# Changing a nanobody at the aromatic patch of a MORN repeat protein

A tryptophan, accompanied by phenylalanines and bordered by charged residues, marked the site on a MORN repeat protein for which this nanobody (VHH) was designed. Every structure and every effect on binding described here came from computation, not experiment.

Target sequence: MMPEPFETRHKDGSLRARGQTEDGRETGYWEFFRKDGTRLRTGHFEAGRQVGEWTTYDAHGMPYKTTRMKG

Starting nanobody: QVQLQESGGGLVQAGGSLRLSCAASRSLDDQAILNWYRQPPGMQRELVATIGNRGGTKYADSVKGRFTISRDRARNTVYLQMNSLKPEDTGVYYCNAREIDDDLGNFYSYWGQGTQVTVSS

Predicted starting complex, target first:
Amino acid sequence: MMPEPFETRHKDGSLRARGQTEDGRETGYWEFFRKDGTRLRTGHFEAGRQVGEWTTYDAHGMPYKTTRMKG
Amino acid sequence: QVQLQESGGGLVQAGGSLRLSCAASRSLDDQAILNWYRQPPGMQRELVATIGNRGGTKYADSVKGRFTISRDRARNTVYLQMNSLKPEDTGVYYCNAREIDDDLGNFYSYWGQGTQVTVSS
């Protein structure tokens, strides 16, 4: 089946995370956000597991750390 | 950390009904993804039903119209109502909850131990 868009929000309504799910599990490209609206982390999931390179961002929106996951 | 405990499985005749329960050790995130999976004998685990973060439900084609997933937030429990059971519904049924880890930008995935459902012809 095609992945379905998935989006969650913090209690104040600001974006918390967005991506897509398939078969009840996160898949594809995902973005996670802090409560203040800044990007926290991005990367890919496959069948609910983080795969490939994941980037963590600092409070100024700059890449802070890259982590390579073994899928 | 969340513990999930399934109950309500057992032996039932074809055409019968069972209601599975999945009790969580604490309240789950309102936006958690809640799933029931099953593993038929000699087969891989497969999705049966899901409740997405906005409360929408989806079902595998093989159970649509017969099974209903629901959530009771006050009791921290997820249910699977299974009607018109068939021998092909036999398997171990697992509850699964997925919650965002806001600190790490990831998901936690919690699984129960499973409950056996056996549908005899």

Residues are numbered sequentially along each chain. In the starting model, the nanobody's CDR3 met the target's Trp30 and Phe32 on the strands and Phe45 in a loop. CDR1 and CDR2 lay against the target's Phe6 and nearby residues, and two framework residues reached its Asp23. Each mutant was made from, and compared with, the best design so far, called the working design.

## Mutant 1: I33N

The I33N variant was predicted to leave the nanobody far less able to bind the target. Ile33, in CDR1, had rested against the target's Phe6 and Gly24, whereas the mutant could not be placed on the target with confidence. Asparagine is similar in size but polar, and an aromatic ring probably offered its amide little in return for the water it would shed. The working design kept Ile33.

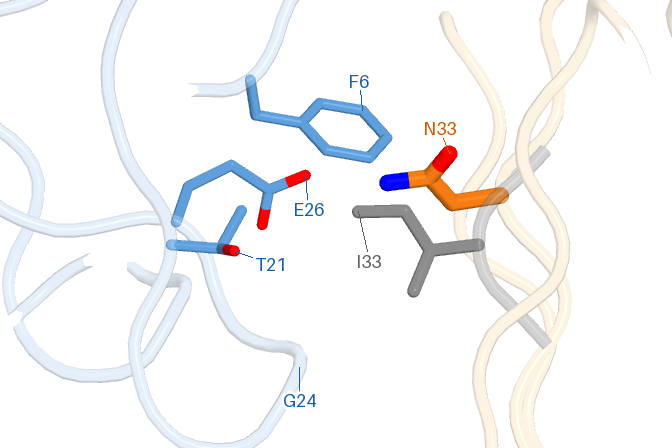
I33N is shown near the target's Phe6, Thr21, Gly24 and Glu26, with the old side chain gray, the new one orange and target residues blue. These views use one predicted model apiece and draw its polar contacts as dashes; a bond that most other predictions lack is treated as absent in the text.

## Mutant 2: G105R

Incorporating G105R sharply reduced the predicted affinity. The backbone of Gly105, in CDR3, had formed a hydrogen bond with the target's Gln50, but no reliable binding arrangement emerged with arginine. Glycine needs little room and permits backbone angles that other residues resist, so a side chain may have crowded the interface or reshaped the loop. Gly105 was retained.

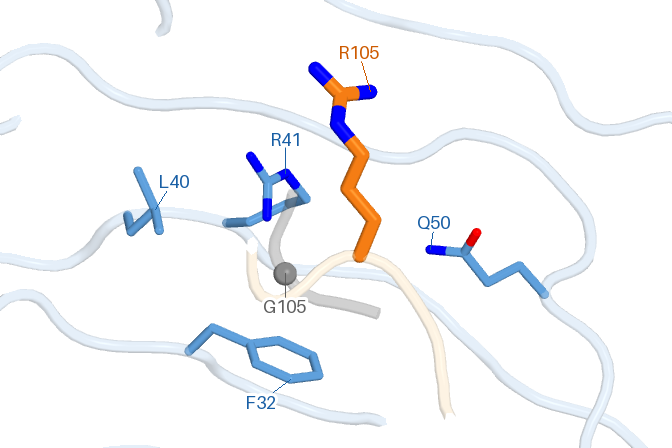
G105R is shown with the target's Phe32, Leu40, Arg41 and Gln50.

## Mutant 3: N106F and F107Y

Together, N106F and F107Y had this effect: they greatly lowered the computed affinity. In CDR3, Asn106 had leaned against the target's Gln50, while Phe107 nestled among its Glu26, Trp30, Phe32 and Phe45. The mutant's position on the target was uncertain. Either a bulky ring at 106 or an added hydroxyl at 107 might have disturbed the fit, and neither change was kept.

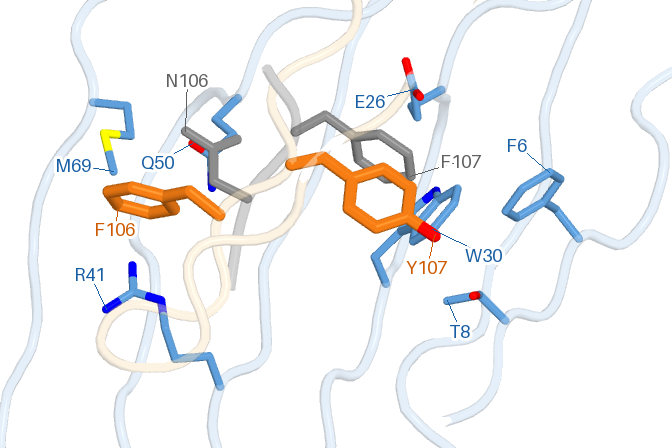
F107Y and N106F are shown with target residues including Glu26, Trp30, Arg41 and Gln50.

## Mutant 4: D29Q and N106R

D29Q and N106R rendered the nanobody much less potent in its predicted binding. Asp29, in CDR1, had formed a salt bridge with the target's Arg16, which neutral glutamine cannot reproduce. Arginine at 106 also put a long, charged chain where asparagine had met the target's Gln50. No dependable complex was obtained, and the two effects could not be separated. Both changes were dropped.

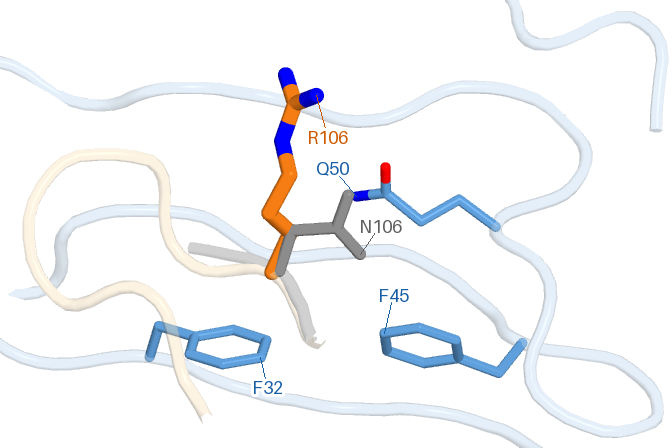
N106R is shown beside the target's Phe32, Phe45 and Gln50.

## Mutant 5: R98Y, N106F and F107R

The variant carrying R98Y, N106F and F107R was expected to be far less able to bind, and its placement was unresolved. Arg98, in CDR3, had lain against the target's Arg25, formed a salt bridge with Glu26 and hydrogen-bonded to the backbone of Gly48. Tyrosine removed its charge, while the other changes enlarged residue 106 and replaced the ring facing the target's aromatic patch with a cation. Any of these could have been costly, and the working design stayed as it was.

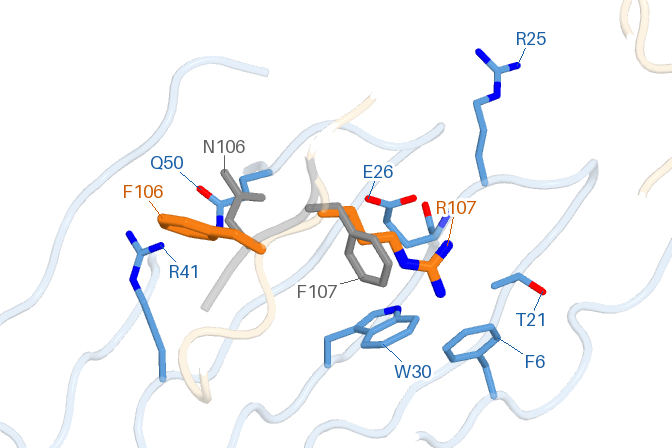
F107R and N106F are laid onto the earlier design's pose, near target residues including Glu26, Trp30 and Gln50.

## Mutant 6: N106T

Incorporating N106T boosted the predicted affinity. Where Asn106 had simply rested against the target's Gln50, Thr106 formed a hydrogen bond with it. Two backbone hydrogen bonds disappeared, one from the nanobody's Leu104 to the target's Arg41 and one from Gly105 to Gln50, so the contacts alone did not explain the gain. A more compact residue may have suited this part of the loop. The mutant became the working design.

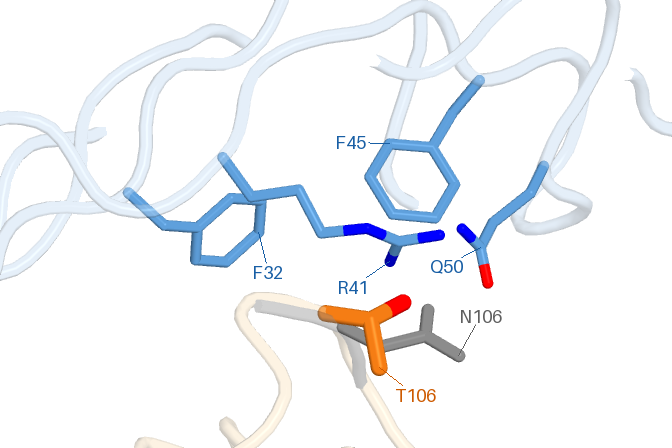
N106T is shown with the target's Phe32, Arg41, Phe45 and Gln50.

## Mutant 7: L104R

As for L104R, it kept the computed affinity about the same. Leu104, in CDR3, only grazed the target's Leu40 and Arg41, and arginine did likewise. Such indifference to a switch from hydrophobic to charged suggested a side chain facing mostly solvent. The working design retained leucine.

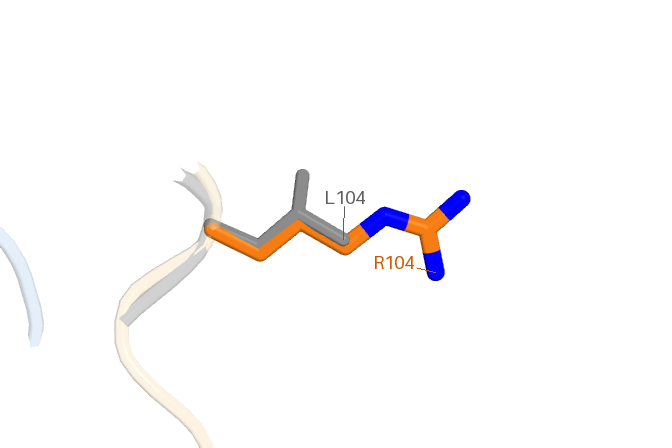
L104R is shown alone, with no target residue close enough to be drawn.

## Mutant 8: I100E, T106P and F107Y

I100E, T106P and F107Y rendered the nanobody far less potent at binding in the prediction, with no trustworthy placement. Ile100, in CDR3, had sat against the target's Arg16 and Phe32. Glutamate might pair with that arginine, but it would also bring a charge up to an aromatic face. Proline restricted the backbone and removed the hydroxyl available to the target's Gln50, while tyrosine again added a polar group at 107. No single cause could be identified, and all were discarded.

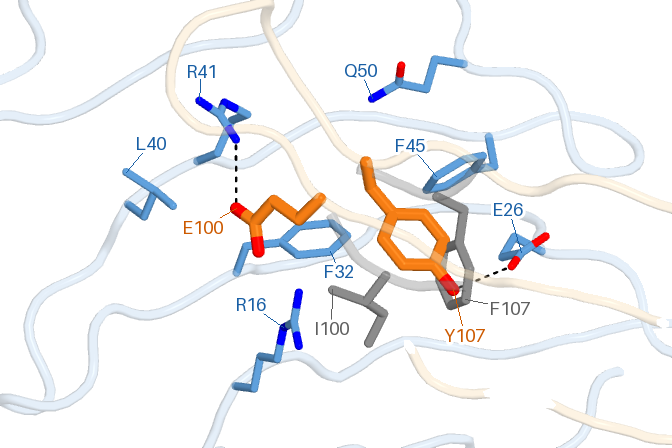
F107Y and I100E are shown with target residues including Arg16, Glu26, Phe32 and Phe45.

## Mutant 9: L28I and N53L

The L28I and N53L variant was predicted to be better able to bind the target. Residue 28, in CDR1, made no lasting target contact in either form. In CDR2, Asn53 had touched the target's Phe6 and hydrogen-bonded to the backbone of Glu7, and Leu53 kept only the Phe6 contact. A nonpolar partner for that ring may have been worth more than the hydrogen bond, although an indirect contribution from Ile28 could not be excluded. Both changes entered the working design.

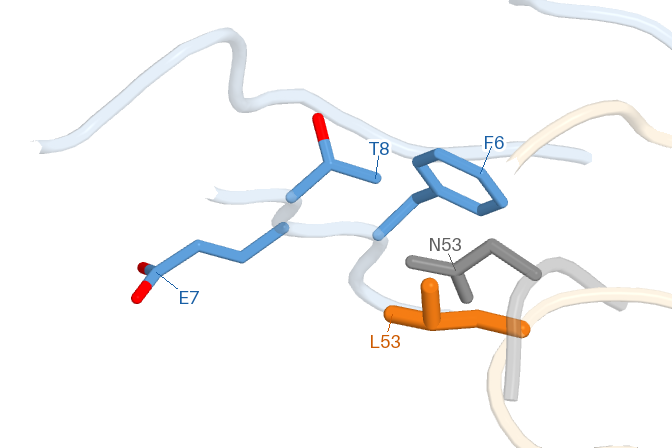
N53L is shown beside the target's Phe6, Glu7 and Thr8.

## Mutant 10: G56S, D103Y and Y108D

Incorporating G56S, D103Y and Y108D raised the modelled affinity. Residue 56 in CDR2 and residue 108 in CDR3 had no steady contact with the target before or after, and residue 103 merely brushed the target's Leu40 as either aspartate or tyrosine. A backbone hydrogen bond that the nanobody's Gly105 had by then made with the target's Arg41 was lost. The contacts did not account for the improvement, but all three changes were carried forward.

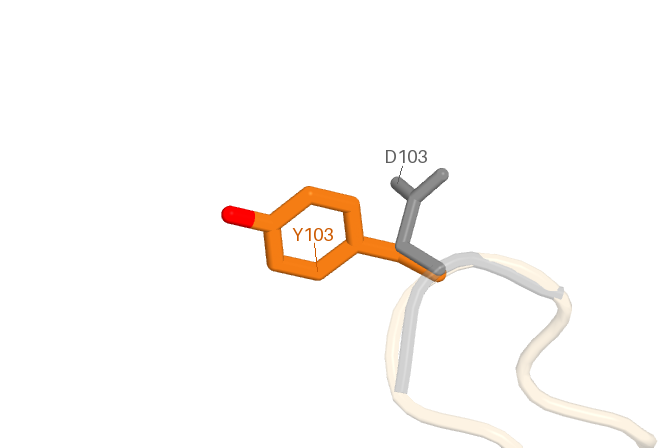
D103Y is shown with no target residue near enough to appear.

## Mutant 11: Q31T and G105E

The effect of Q31T with G105E was a steep fall in predicted affinity, leaving the complex ill-defined. Gln31, in CDR1, had lain against the target's Thr8 and hydrogen-bonded to both Arg16 and the backbone of Arg9. Threonine was probably too short to span these partners. Gly105 had lightly touched the target's Phe32, Leu40, Arg41 and Trp54, and glutamate may not have fitted there, despite the opposite charge on Arg41. Either change could have been responsible, and neither was adopted.

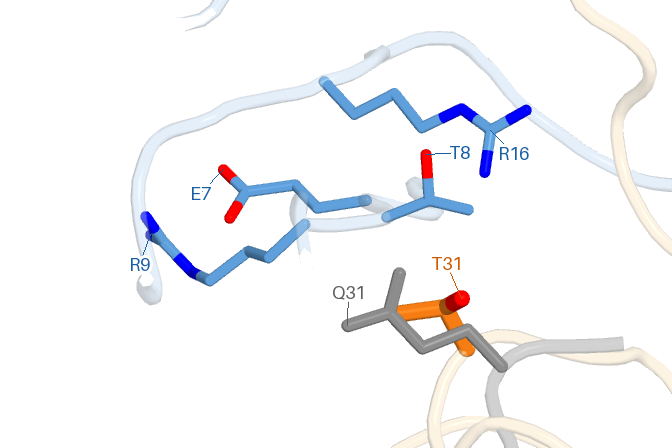
Q31T is shown with the target's Glu7, Thr8, Arg9 and Arg16.

## Mutant 12: T106G

T106G rendered the nanobody neither clearly more nor less potent in its predicted binding. The hydrogen bond from Thr106 to the target's Gln50 vanished, and glycine only skimmed Phe32, Phe45 and Gln50. Meanwhile, the nanobody's Gly105 regained its backbone hydrogen bond to the target's Arg41, perhaps in compensation. The threonine hydroxyl therefore seemed dispensable, consistent with small size mattering more here than one particular bond. Thr106 remained in the working design.

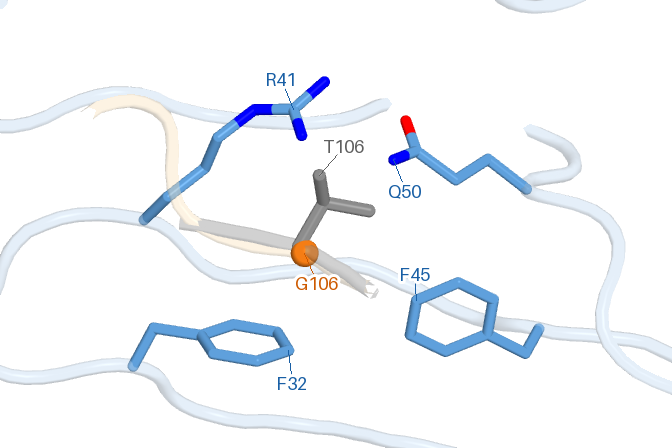
T106G is shown with the target's Phe32, Arg41, Phe45 and Gln50.

## Mutant 13: G105E and T106V

The G105E and T106V variant was computed to be far less able to bind, and it could not be positioned reliably. Valine resembles threonine in shape but cannot hydrogen-bond to the target's Gln50. Because glycine had shown that bond to be expendable, suspicion fell more on glutamate at 105, close to the target's Phe32 and Leu40. Valine was never tested alone, however. Both changes were set aside.

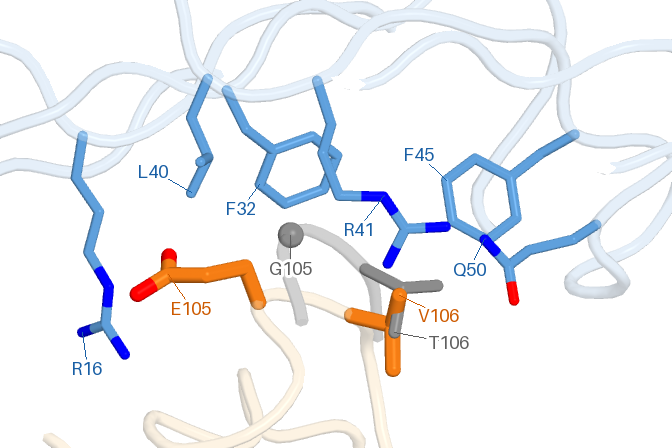
G105E and T106V are shown with target residues including Phe32, Leu40, Arg41 and Gln50.

## Mutant 14: L53N, I100V and T106N

Incorporating L53N, I100V and T106N reduced the predicted affinity. Leu53 had by now been touching the target's Phe6 and Thr8, and Asn53 traded the Thr8 contact for its former hydrogen bond to the Glu7 backbone. Val100 still met the target's Arg16 and Phe32, though with one carbon fewer. Asn106 both touched and hydrogen-bonded to the target's Gln50, while the nanobody's Gln31 lost its hydrogen bond to Arg16.

Two of these changes restored starting residues, so the decline agreed with the earlier gains, although the share of each change was unknown. None was kept.

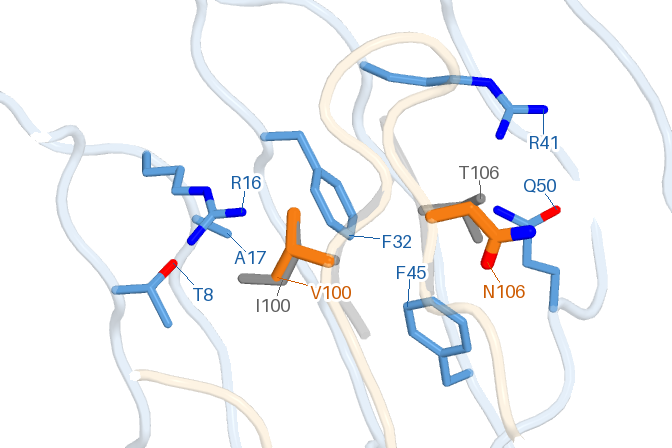
I100V and T106N are shown with target residues including Arg16, Phe32, Phe45 and Gln50.

## Mutant 15: L53V, G105N and F107Q

Combining L53V, G105N and F107Q lowered the computed affinity drastically, and no convincing complex formed. Valine shortened the side chain that had reached the target's Phe6 and Thr8, asparagine replaced the flexible glycine, and glutamine offered a polar amide to the target's Trp30, Phe32 and Phe45. Each was a plausible liability, and the working design was unchanged.

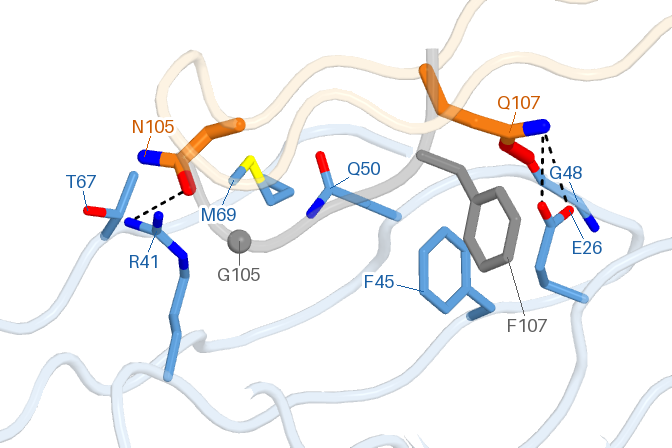
F107Q and G105N are shown with target residues including Glu26, Arg41, Phe45 and Gln50.

## Mutant 16: F107I

F107I rendered the nanobody far less potent in its predicted binding. Phe107 had contacted the target's Glu26, Trp30, Phe32 and Phe45, but with isoleucine the nanobody had no well-supported position. This lone change indicated that hydrophobicity was not enough. The site probably needed the breadth and flatness of a phenyl ring, and since tyrosine had appeared only in unfavorable combinations, it may also have had little room for a hydroxyl. Phe107 was retained.

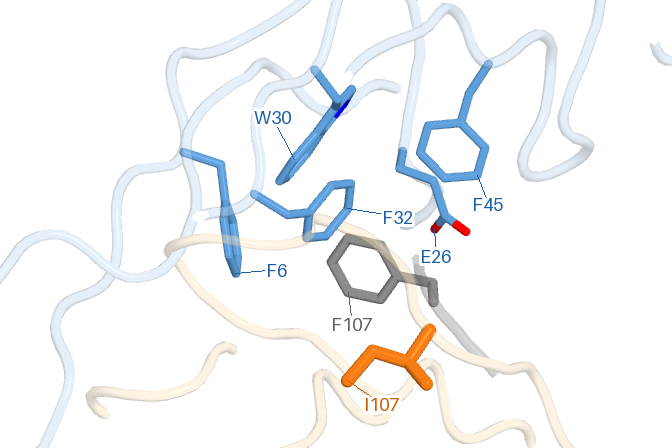
F107I is laid onto the earlier design's pose, with the target's Phe6, Glu26, Trp30, Phe32 and Phe45.

## The final design

The best design overall was mutant 10, which carried L28I, N53L, G56S, D103Y, N106T and Y108D. It was predicted to bind far better than the starting nanobody, and its interface was modelled with confidence.

Final nanobody: QVQLQESGGGLVQAGGSLRLSCAASRSIDDQAILNWYRQPPGMQRELVATIGLRGSTKYADSVKGRFTISRDRARNTVYLQMNSLKPEDTGVYYCNAREIDDYLGTFDSYWGQGTQVTVSS

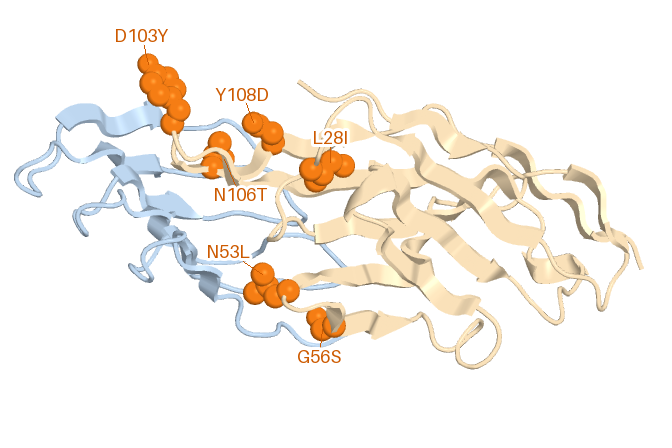
The final complex is shown with the target pale blue, the nanobody pale orange and the side chains that differ from the start as orange spheres.

## What the target wanted from a binder

The predictions favored Phe107 against the target's aromatic patch, nonpolar Ile33 against its Phe6 and Gly24, and glycine at 105. Single changes at each of these positions were highly damaging. A small residue, threonine or glycine, suited 106. Leu53 beside the target's Phe6 and Ile100 beside its Phe32 also appeared favorable, though they were tested only in combinations.

Charged and polar partners surrounded this core. The nanobody's Asp29 and Asp102 paired with the target's Arg16, Arg98 with Glu26, and Lys58 with Glu4. Its Gln31 hydrogen-bonded to the target's Arg9 backbone and Arg16, while Asn35 and Tyr37 bonded to the backbone at Gly24 and Asp23. These contacts persisted in the final model, but none was tested in isolation. Position 104 tolerated a very different side chain.

The predictions argued against a polar residue at 33, a side chain at 105 and any of the replacements tried for Phe107, and, less certainly, against bulky residues at 106.